The target is a DUF6941 family protein from Solirubrobacterales.

Target sequence: MNVDWVIPCRYVEVHDNLGSMIGAGIDTFWIPELPAPLQVMLAVRLSATGEELAPGIQHVLRTLVTDPHGEVVFEAQMEFEADAESSQAEWLNSMVMPTVVQFEASEAGTYQLEQSVDGNSQSIPLHVVEGAPE

Starting design, an 89-residue minibinder: MSFFSLLVLFFVIDFDSKGFVISLKLRLFFVTSDGDEVDISISIDLEKYEDGDEEELELENENGKYKVVVKVLKKGNQITVIVSIFKIN

This is the structural model for those sequences.
Amino acid sequence: MNVDWVIPCRYVEVHDNLGSMIGAGIDTFWIPELPAPLQVMLAVRLSATGEELAPGIQHVLRTLVTDPHGEVVFEAQMEFEADAESSQAEWLNSMVMPTVVQFEASEAGTYQLEQSVDGNSQSIPLHVVEGAPE
Amino acid sequence: MSFFSLLVLFFVIDFDSKGFVISLKLRLFFVTSDGDEVDISISIDLEKYEDGDEEELELENENGKYKVVVKVLKKGNQITVIVSIFKIN
Repeated sequence: MNVDWVIPCRYVEVHDNLGSMIGAGIDTFWIPELPAPLQVMLAVRLSATGEELAPGIQHVLRTLVTDPHGEVVFEAQMEFEADAESSQAEWLNSMVMPTVVQFEASEAGTYQLEQSVDGNSQSIPLHVVEGAPE
Repeated sequence: MSFFSLLVLFFVIDFDSKGFVISLKLRLFFVTSDGDEVDISISIDLEKYEDGDEEELELENENGKYKVVVKVLKKGNQITVIVSIFKIN
């Protein structure tokens, strides 16, 4: 299974496996006072062949956030098994998965968010700025 | 201060040649503003939940007690799993 893309958004919802994204590409978060919780919304596209989705195959989905010093401040790991009924086992299947992550931001700087599935990953920066925009 | 970790997942059930989730194990690790490390593992049997069902779990580790709330929403082909974590004492 692969991560095709990870898009940070101000808001995302999914209907009929189609994402509706507001503020797609947000990369800077203004926080009045630190430390504070930071909530990040993501649109994640996953893809797999029908064979990869067969019963008995375990998949590992991981979201990892590191602080500006490279220290891990959040990790969510999911192990799951899928079942696909398919006459087209070799065809690539995809889904858009909305994901919300909340972690404690203790300092300003550039955090890194890595989304992986089965060892395949995409990373995005999260720039945290203390203060208020105008 | 209580810290929340929220993970929202959508799973497609019975959608043509697309897969659906039949089992779920979740591990969460995070650091609070107080420097406490929280490491929680749960297993979720999605077949036992109906739309809007909630389950509360209490977990205890060396850092304290935590209340974990699992909420499952089922709308058409989509399953949303919301996991909320609260520190208690």

The site consists mainly of two target strands, around Val73–Phe80 and Asn93–Glu104, and their adjoining loops. In the starting design, binder strand 2 pairs with the first through backbone hydrogen bonds, while strand 1 lays hydrophobic side chains against target Met78, Pro98 and Val100. Every structure and outcome here is computed, and none comes from experiment. Each mutant carries substitutions in the binder and is compared with the incumbent, the best design so far.

## Mutant 1

Ile22→Gly/Phe29→His is predicted to be strongly deleterious. Binder Ile22, in a loop, hydrogen-bonds to the backbone of target Glu81 and touches Glu81 and Asp83; glycine holds neither. On strand 2, His29 keeps the backbone bond to target Glu75 but loses phenylalanine's packing against Val72 and Glu75. The binder shifts, perhaps because both ends of the strand loosen together.

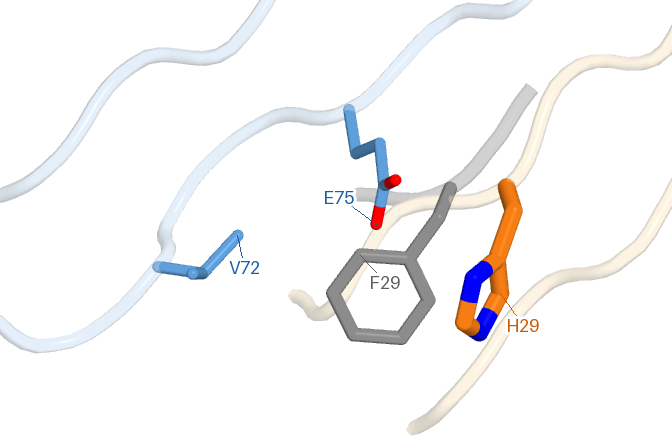
Phe29→His beside target Val72 and Glu75, with the old side chain gray, the new one orange and target residues blue. These views use one predicted model apiece and draw its polar contacts as dashes; the text counts only contacts that most of the models share.

## Mutant 2

Phe4→Leu ranks higher and becomes the incumbent. Neither side chain at this loop position makes a lasting contact with the target, so the benefit is presumably indirect. Nearby, binder Phe3, Leu9 and Val12 gain contacts with target Gln102, Thr99 and Met95, respectively.

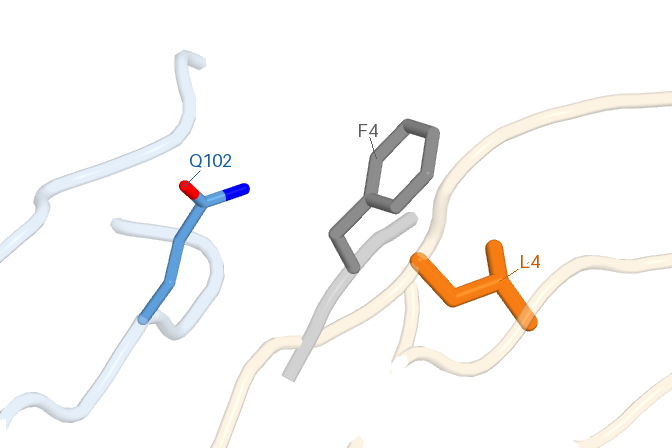
Phe4→Leu, with target Gln102.

## Mutant 3

Phe3→Met/Leu9→Val/Val12→Leu/Lys18→Arg ranks lower. Met3 loses target Gln102, and the shorter Val9 trades target Met78, Met97 and Thr99 for packing and a backbone bond at Val100. Leu12 only grazes target Met95, although Arg18 reaches Glu85. Binder residues 5 and 6 also lose hydrogen bonds to target Gln102. A weaker hold around strand 1 is a plausible cause, but no single substitution can be blamed.

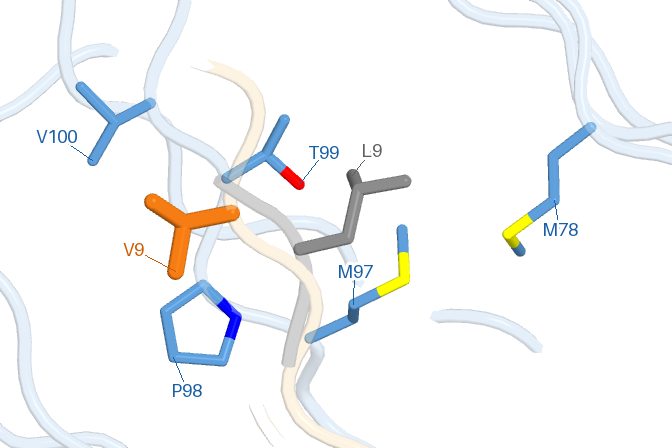
Leu9→Val near target Met78, Met97, Pro98, Thr99 and Val100.

## Mutant 4

Phe20→Tyr/Arg27→Ser is predicted to be deleterious. Tyr20, in the loop, gains a backbone bond to target Asp83. Ser27, on strand 2, keeps its backbone bond to target Gln77 but, being short and uncharged, cannot retain arginine's salt bridge with Glu75. Strand 1 also loses contacts with target Pro98 and Thr99, and these losses may together outweigh the gain.

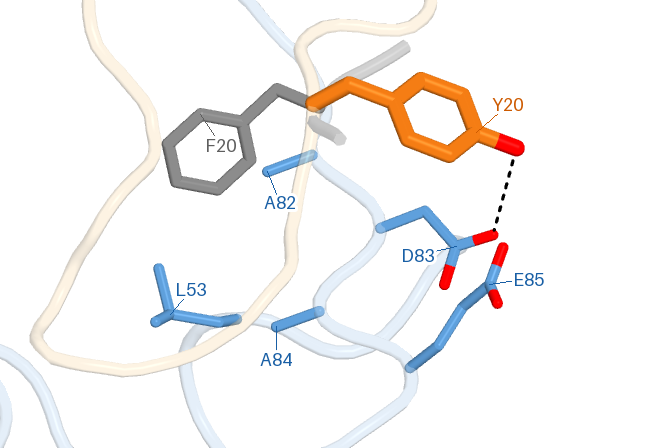
Phe20→Tyr near target Leu53 and the Ala82–Glu85 loop.

## Mutant 5

On its own, Phe29→His ranks lower. The backbone bond to target Glu75 survives, but the more polar ring gives up Val72, suggesting that this hydrophobic contact is useful in the current pose. Binder Arg27 loses its salt bridge, and strand 1 loses packing against target Thr99 and Met95.

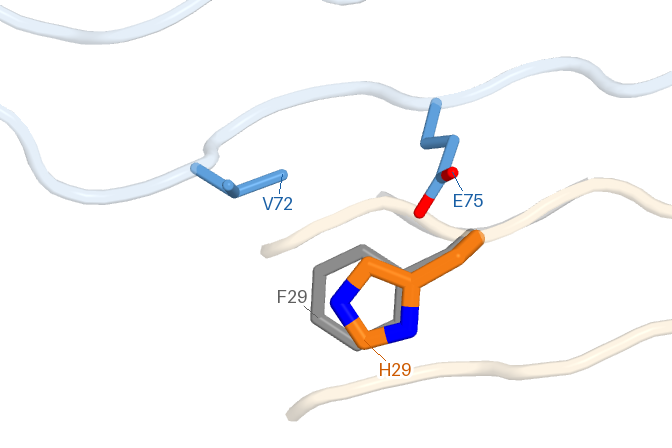
Phe29→His with target Val72 and Glu75.

## Mutant 6

Leu7→Ala/Phe10→Thr/Lys18→Gly/Phe29→His is predicted to be beneficial, and all four are carried forward. Strand 1 slides by two residues: position 10 moves its backbone bond and packing from target Pro98 to Val100, and binder Val8 replaces Leu6 as the partner of target Gln102. Ala7 meets target Phe74, where leucine met Ala76. Position 18 stays marginal, and His29 again loses target Val72.

The smaller side chains, including strand-favoring threonine, may permit the new register. Credit belongs to the combination, especially as His29 alone ranks lower.

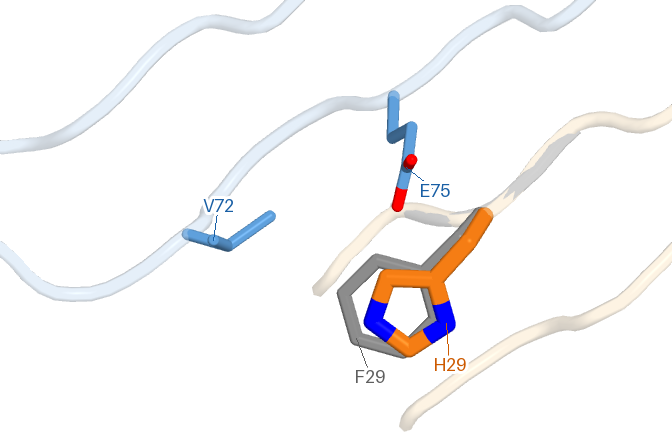
Phe29→His in this mutant, alongside target Val72 and Glu75.

## Mutant 7

Asp16→Asn is predicted to be neutral and is not kept. The binder's loop aspartate lies near the target's own Asp16. Asparagine removes this pairing of like charges but forms no stable contact in its place, and binder Leu28 loses target Phe74.

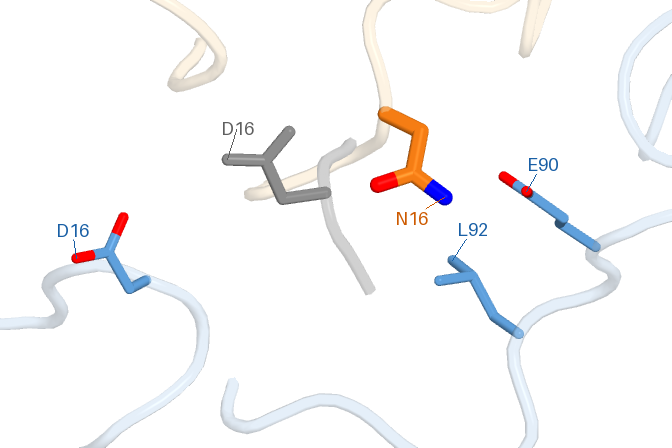
Binder Asp16→Asn near target Asp16, Glu90 and Leu92.

## Mutant 8

Phe20→Asn ranks below the incumbent. Both residues make the same backbone bond to target Asp83, so the contacts do not explain the result. The phenyl ring may help to shape the binder loop.

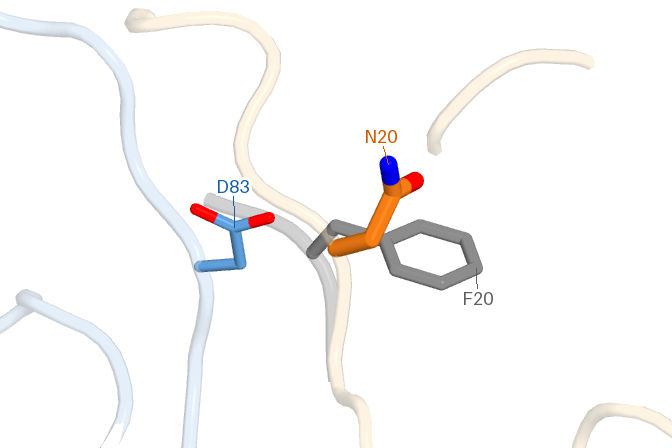
Phe20→Asn beside target Asp83.

## Mutant 9

Phe11→Trp/Asp14→Lys ranks far lower. On strand 1, Phe11 rests against target Met78 and Met97, whose flexible, nonpolar side chains suit an aromatic ring. In the shifted pose, the bulkier Trp11 keeps Met78 but lies toward Phe74, Ala76 and Gln77. Lys14 pairs with target Pro98, abandoning aspartate's contact with Val14 and hydrogen bond to the Asn17 backbone. The bonds to target Gln102 from binder Ser5 and Val8 vanish, suggesting that either substitution, or both, upsets the register.

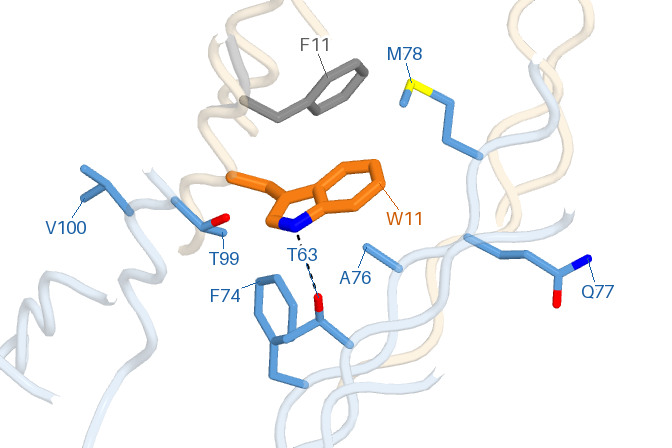
Phe11→Trp near target Phe74, Ala76, Gln77 and Met78, with the old binder laid onto the new pose.

## Mutant 10

A large drop in rank follows Phe11→Asn/Ile13→Leu/Ile22→Val/Arg27→Val. The small, polar Asn11 leaves target Met78 and only brushes Met95 and Met97, while Leu13 loses a faint contact with Met95. Val22 gains a backbone bond to target Glu81, and Val27 keeps the one to Gln77. The binder moves, bringing its Phe15 against target Leu53, Asn93 and Ser94 but again releasing Gln102. Loss of the ring at position 11 is one possible cause.

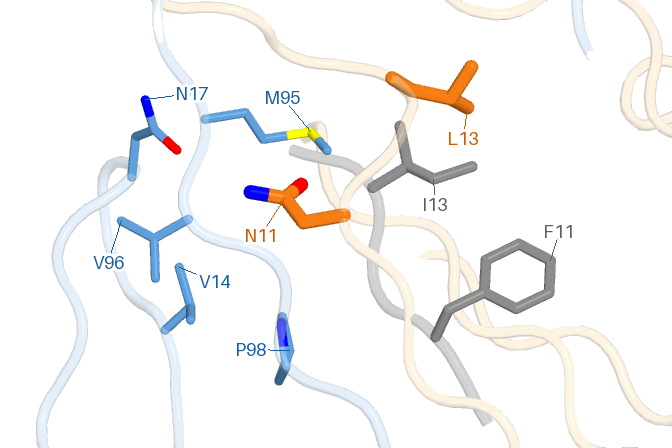
Phe11→Asn/Ile13→Leu near target Val14, Asn17, Met95, Val96 and Pro98, with the old binder superposed on the new pose.

## Mutant 11

Phe30→Leu leaves the ranking essentially unchanged and is not adopted. On strand 2, phenylalanine sits against target Phe74, whereas leucine only skims Val73 and Phe74. Binder Leu9 also loses target Ala76. The ring-to-ring contact appears dispensable when a hydrophobic residue remains.

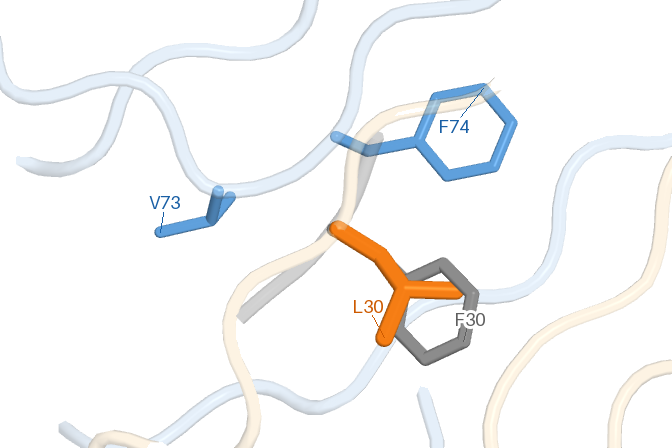
Phe30→Leu beside target Val73 and Phe74.

## Mutant 12

Ser33→His is predicted to be neutral, so serine stays. Histidine preserves this loop position's contact with target Pro35 and its backbone and side-chain hydrogen bonds to Glu104. Extra packing against Glu104 brings no evident advantage.

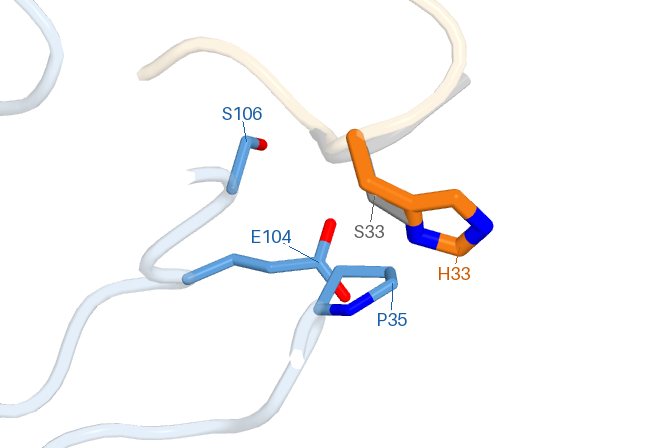
Ser33→His near target Pro35, Glu104 and Ser106.

## Mutant 13

Phe11→Arg is predicted to be strongly deleterious by itself. Arginine leaves target Met78 and Met97 for Val14, the pose shifts, and strand 1 loses its hold on target Phe74 and Gln102. A charged group is probably unwelcome between the methionines. Together with the tryptophan and asparagine mutants, this suggests that the fit of Phe11 anchors the strand.

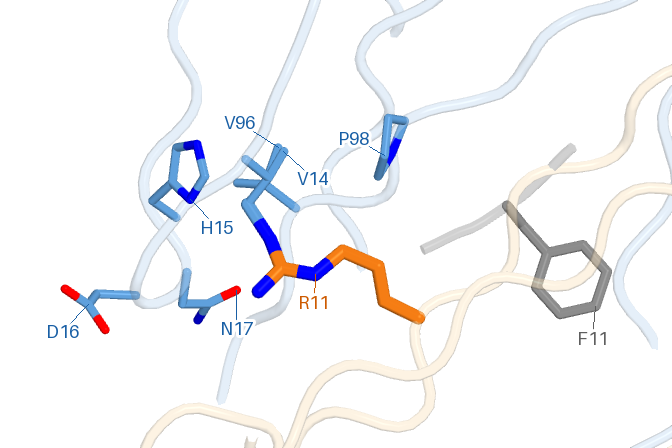
Phe11→Arg near target Val14–Asn17, Val96 and Pro98, with the old binder overlaid on the new pose.

## Mutant 14

Leu24→Phe ranks higher and becomes the incumbent. At this strand 2 position, leucine touches target Met78, while the larger ring reaches both Met78 and Phe80, probably covering the hydrophobic patch more fully. Binder Phe20 gains target Met1 and Met95, although Leu9 and Leu28 lose target Ala76 and Phe74.

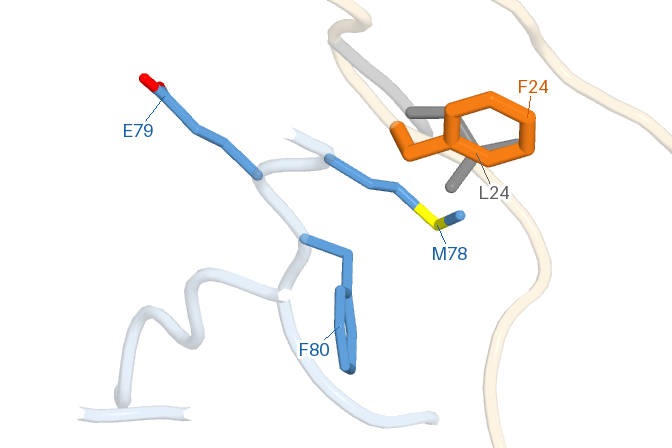
Leu24→Phe beside target Met78, Glu79 and Phe80.

## Mutant 15

Asp16→Asn/Gly19→Phe is predicted to be beneficial, and both are retained. Gly19 scarcely meets the target, whereas Phe19 nestles among target Met1, Leu46, Ser47, Leu53 and Asn93–Met95, taking over Met1 and Met95 from binder Phe20. Binder Asn16 now hydrogen-bonds to target Asp16, and binder Ser17 and Gly18 gain bonds to target Asn17 and Ser94.

Since Asn16 alone is neutral in an earlier background, burial of the new ring is a likely contributor. Phe19 is not tested alone, however, and the two may cooperate.

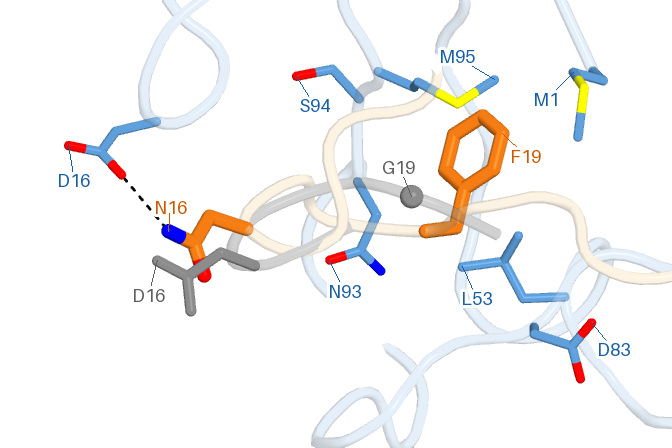
Asp16→Asn/Gly19→Phe near target Met1, Asp16, Leu53, Asp83 and Asn93–Met95.

## Mutant 16

Ser33→Val ranks about level with the incumbent and is not kept. Valine retains the contact with target Pro35 and the backbone-mediated bond to Glu104, and adds packing against Glu104. Elsewhere, binder Arg27 loses a salt bridge with target Glu79. As with histidine, the side chain here seems to matter little.

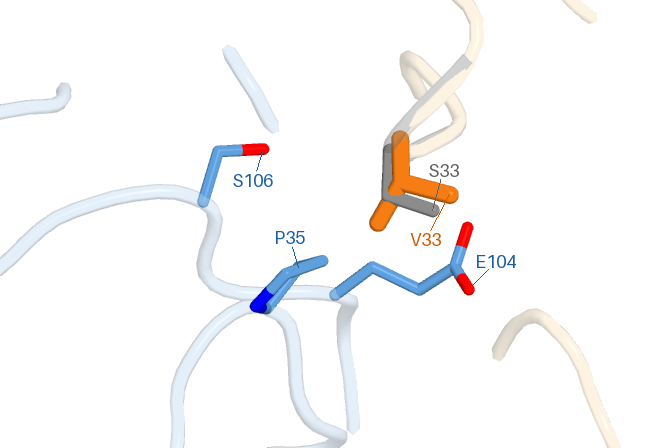
Ser33→Val near target Pro35, Glu104 and Ser106.

## Final design

Mutant 15 is the best overall, ranking far above the start with a confidently predicted interface. It carries Phe4→Leu/Leu7→Ala/Phe10→Thr/Asp16→Asn/Lys18→Gly/Gly19→Phe/Leu24→Phe/Phe29→His.

Final sequence: MSFLSLAVLTFVIDFNSGFFVISFKLRLHFVTSDGDEVDISISIDLEKYEDGDEEELELENENGKYKVVVKVLKKGNQITVIVSIFKIN

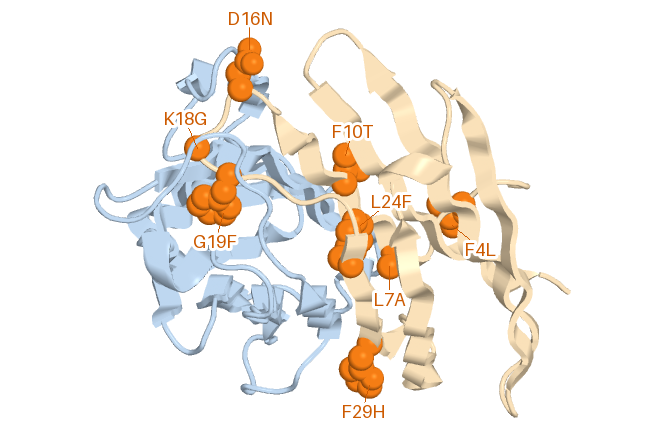
The final complex, with the target pale blue, the binder pale orange and side chains that differ from the start as orange spheres.

## What the target wants

The predictions favor a binder that pairs backbones with both target strands: binder residues 8, 10 and 12 with Gln102, Val100 and Pro98, and residues 25, 27, 29 and 31 with Glu79, Gln77, Glu75 and Val73. Small side chains at binder positions 7 and 10 accompany this register.

Within that frame, the models favor phenylalanine at binder position 11 against target Met78 and Met97, at 24 against Met78 and Phe80, and at 19 in the pocket around Leu53 and Met95. The last comes with an uncharged hydrogen-bonding residue, Asn16, facing target Asp16. Binder position 30 tolerates leucine, and 33 accepts serine, histidine or valine.

The changes to avoid are those that disturb binder Phe11, since every mutant replacing it shifts the pose and ranks far lower. Asparagine at position 20 is also disfavored, and histidine at 29 is supported only with the accompanying substitutions at 7, 10 and 18.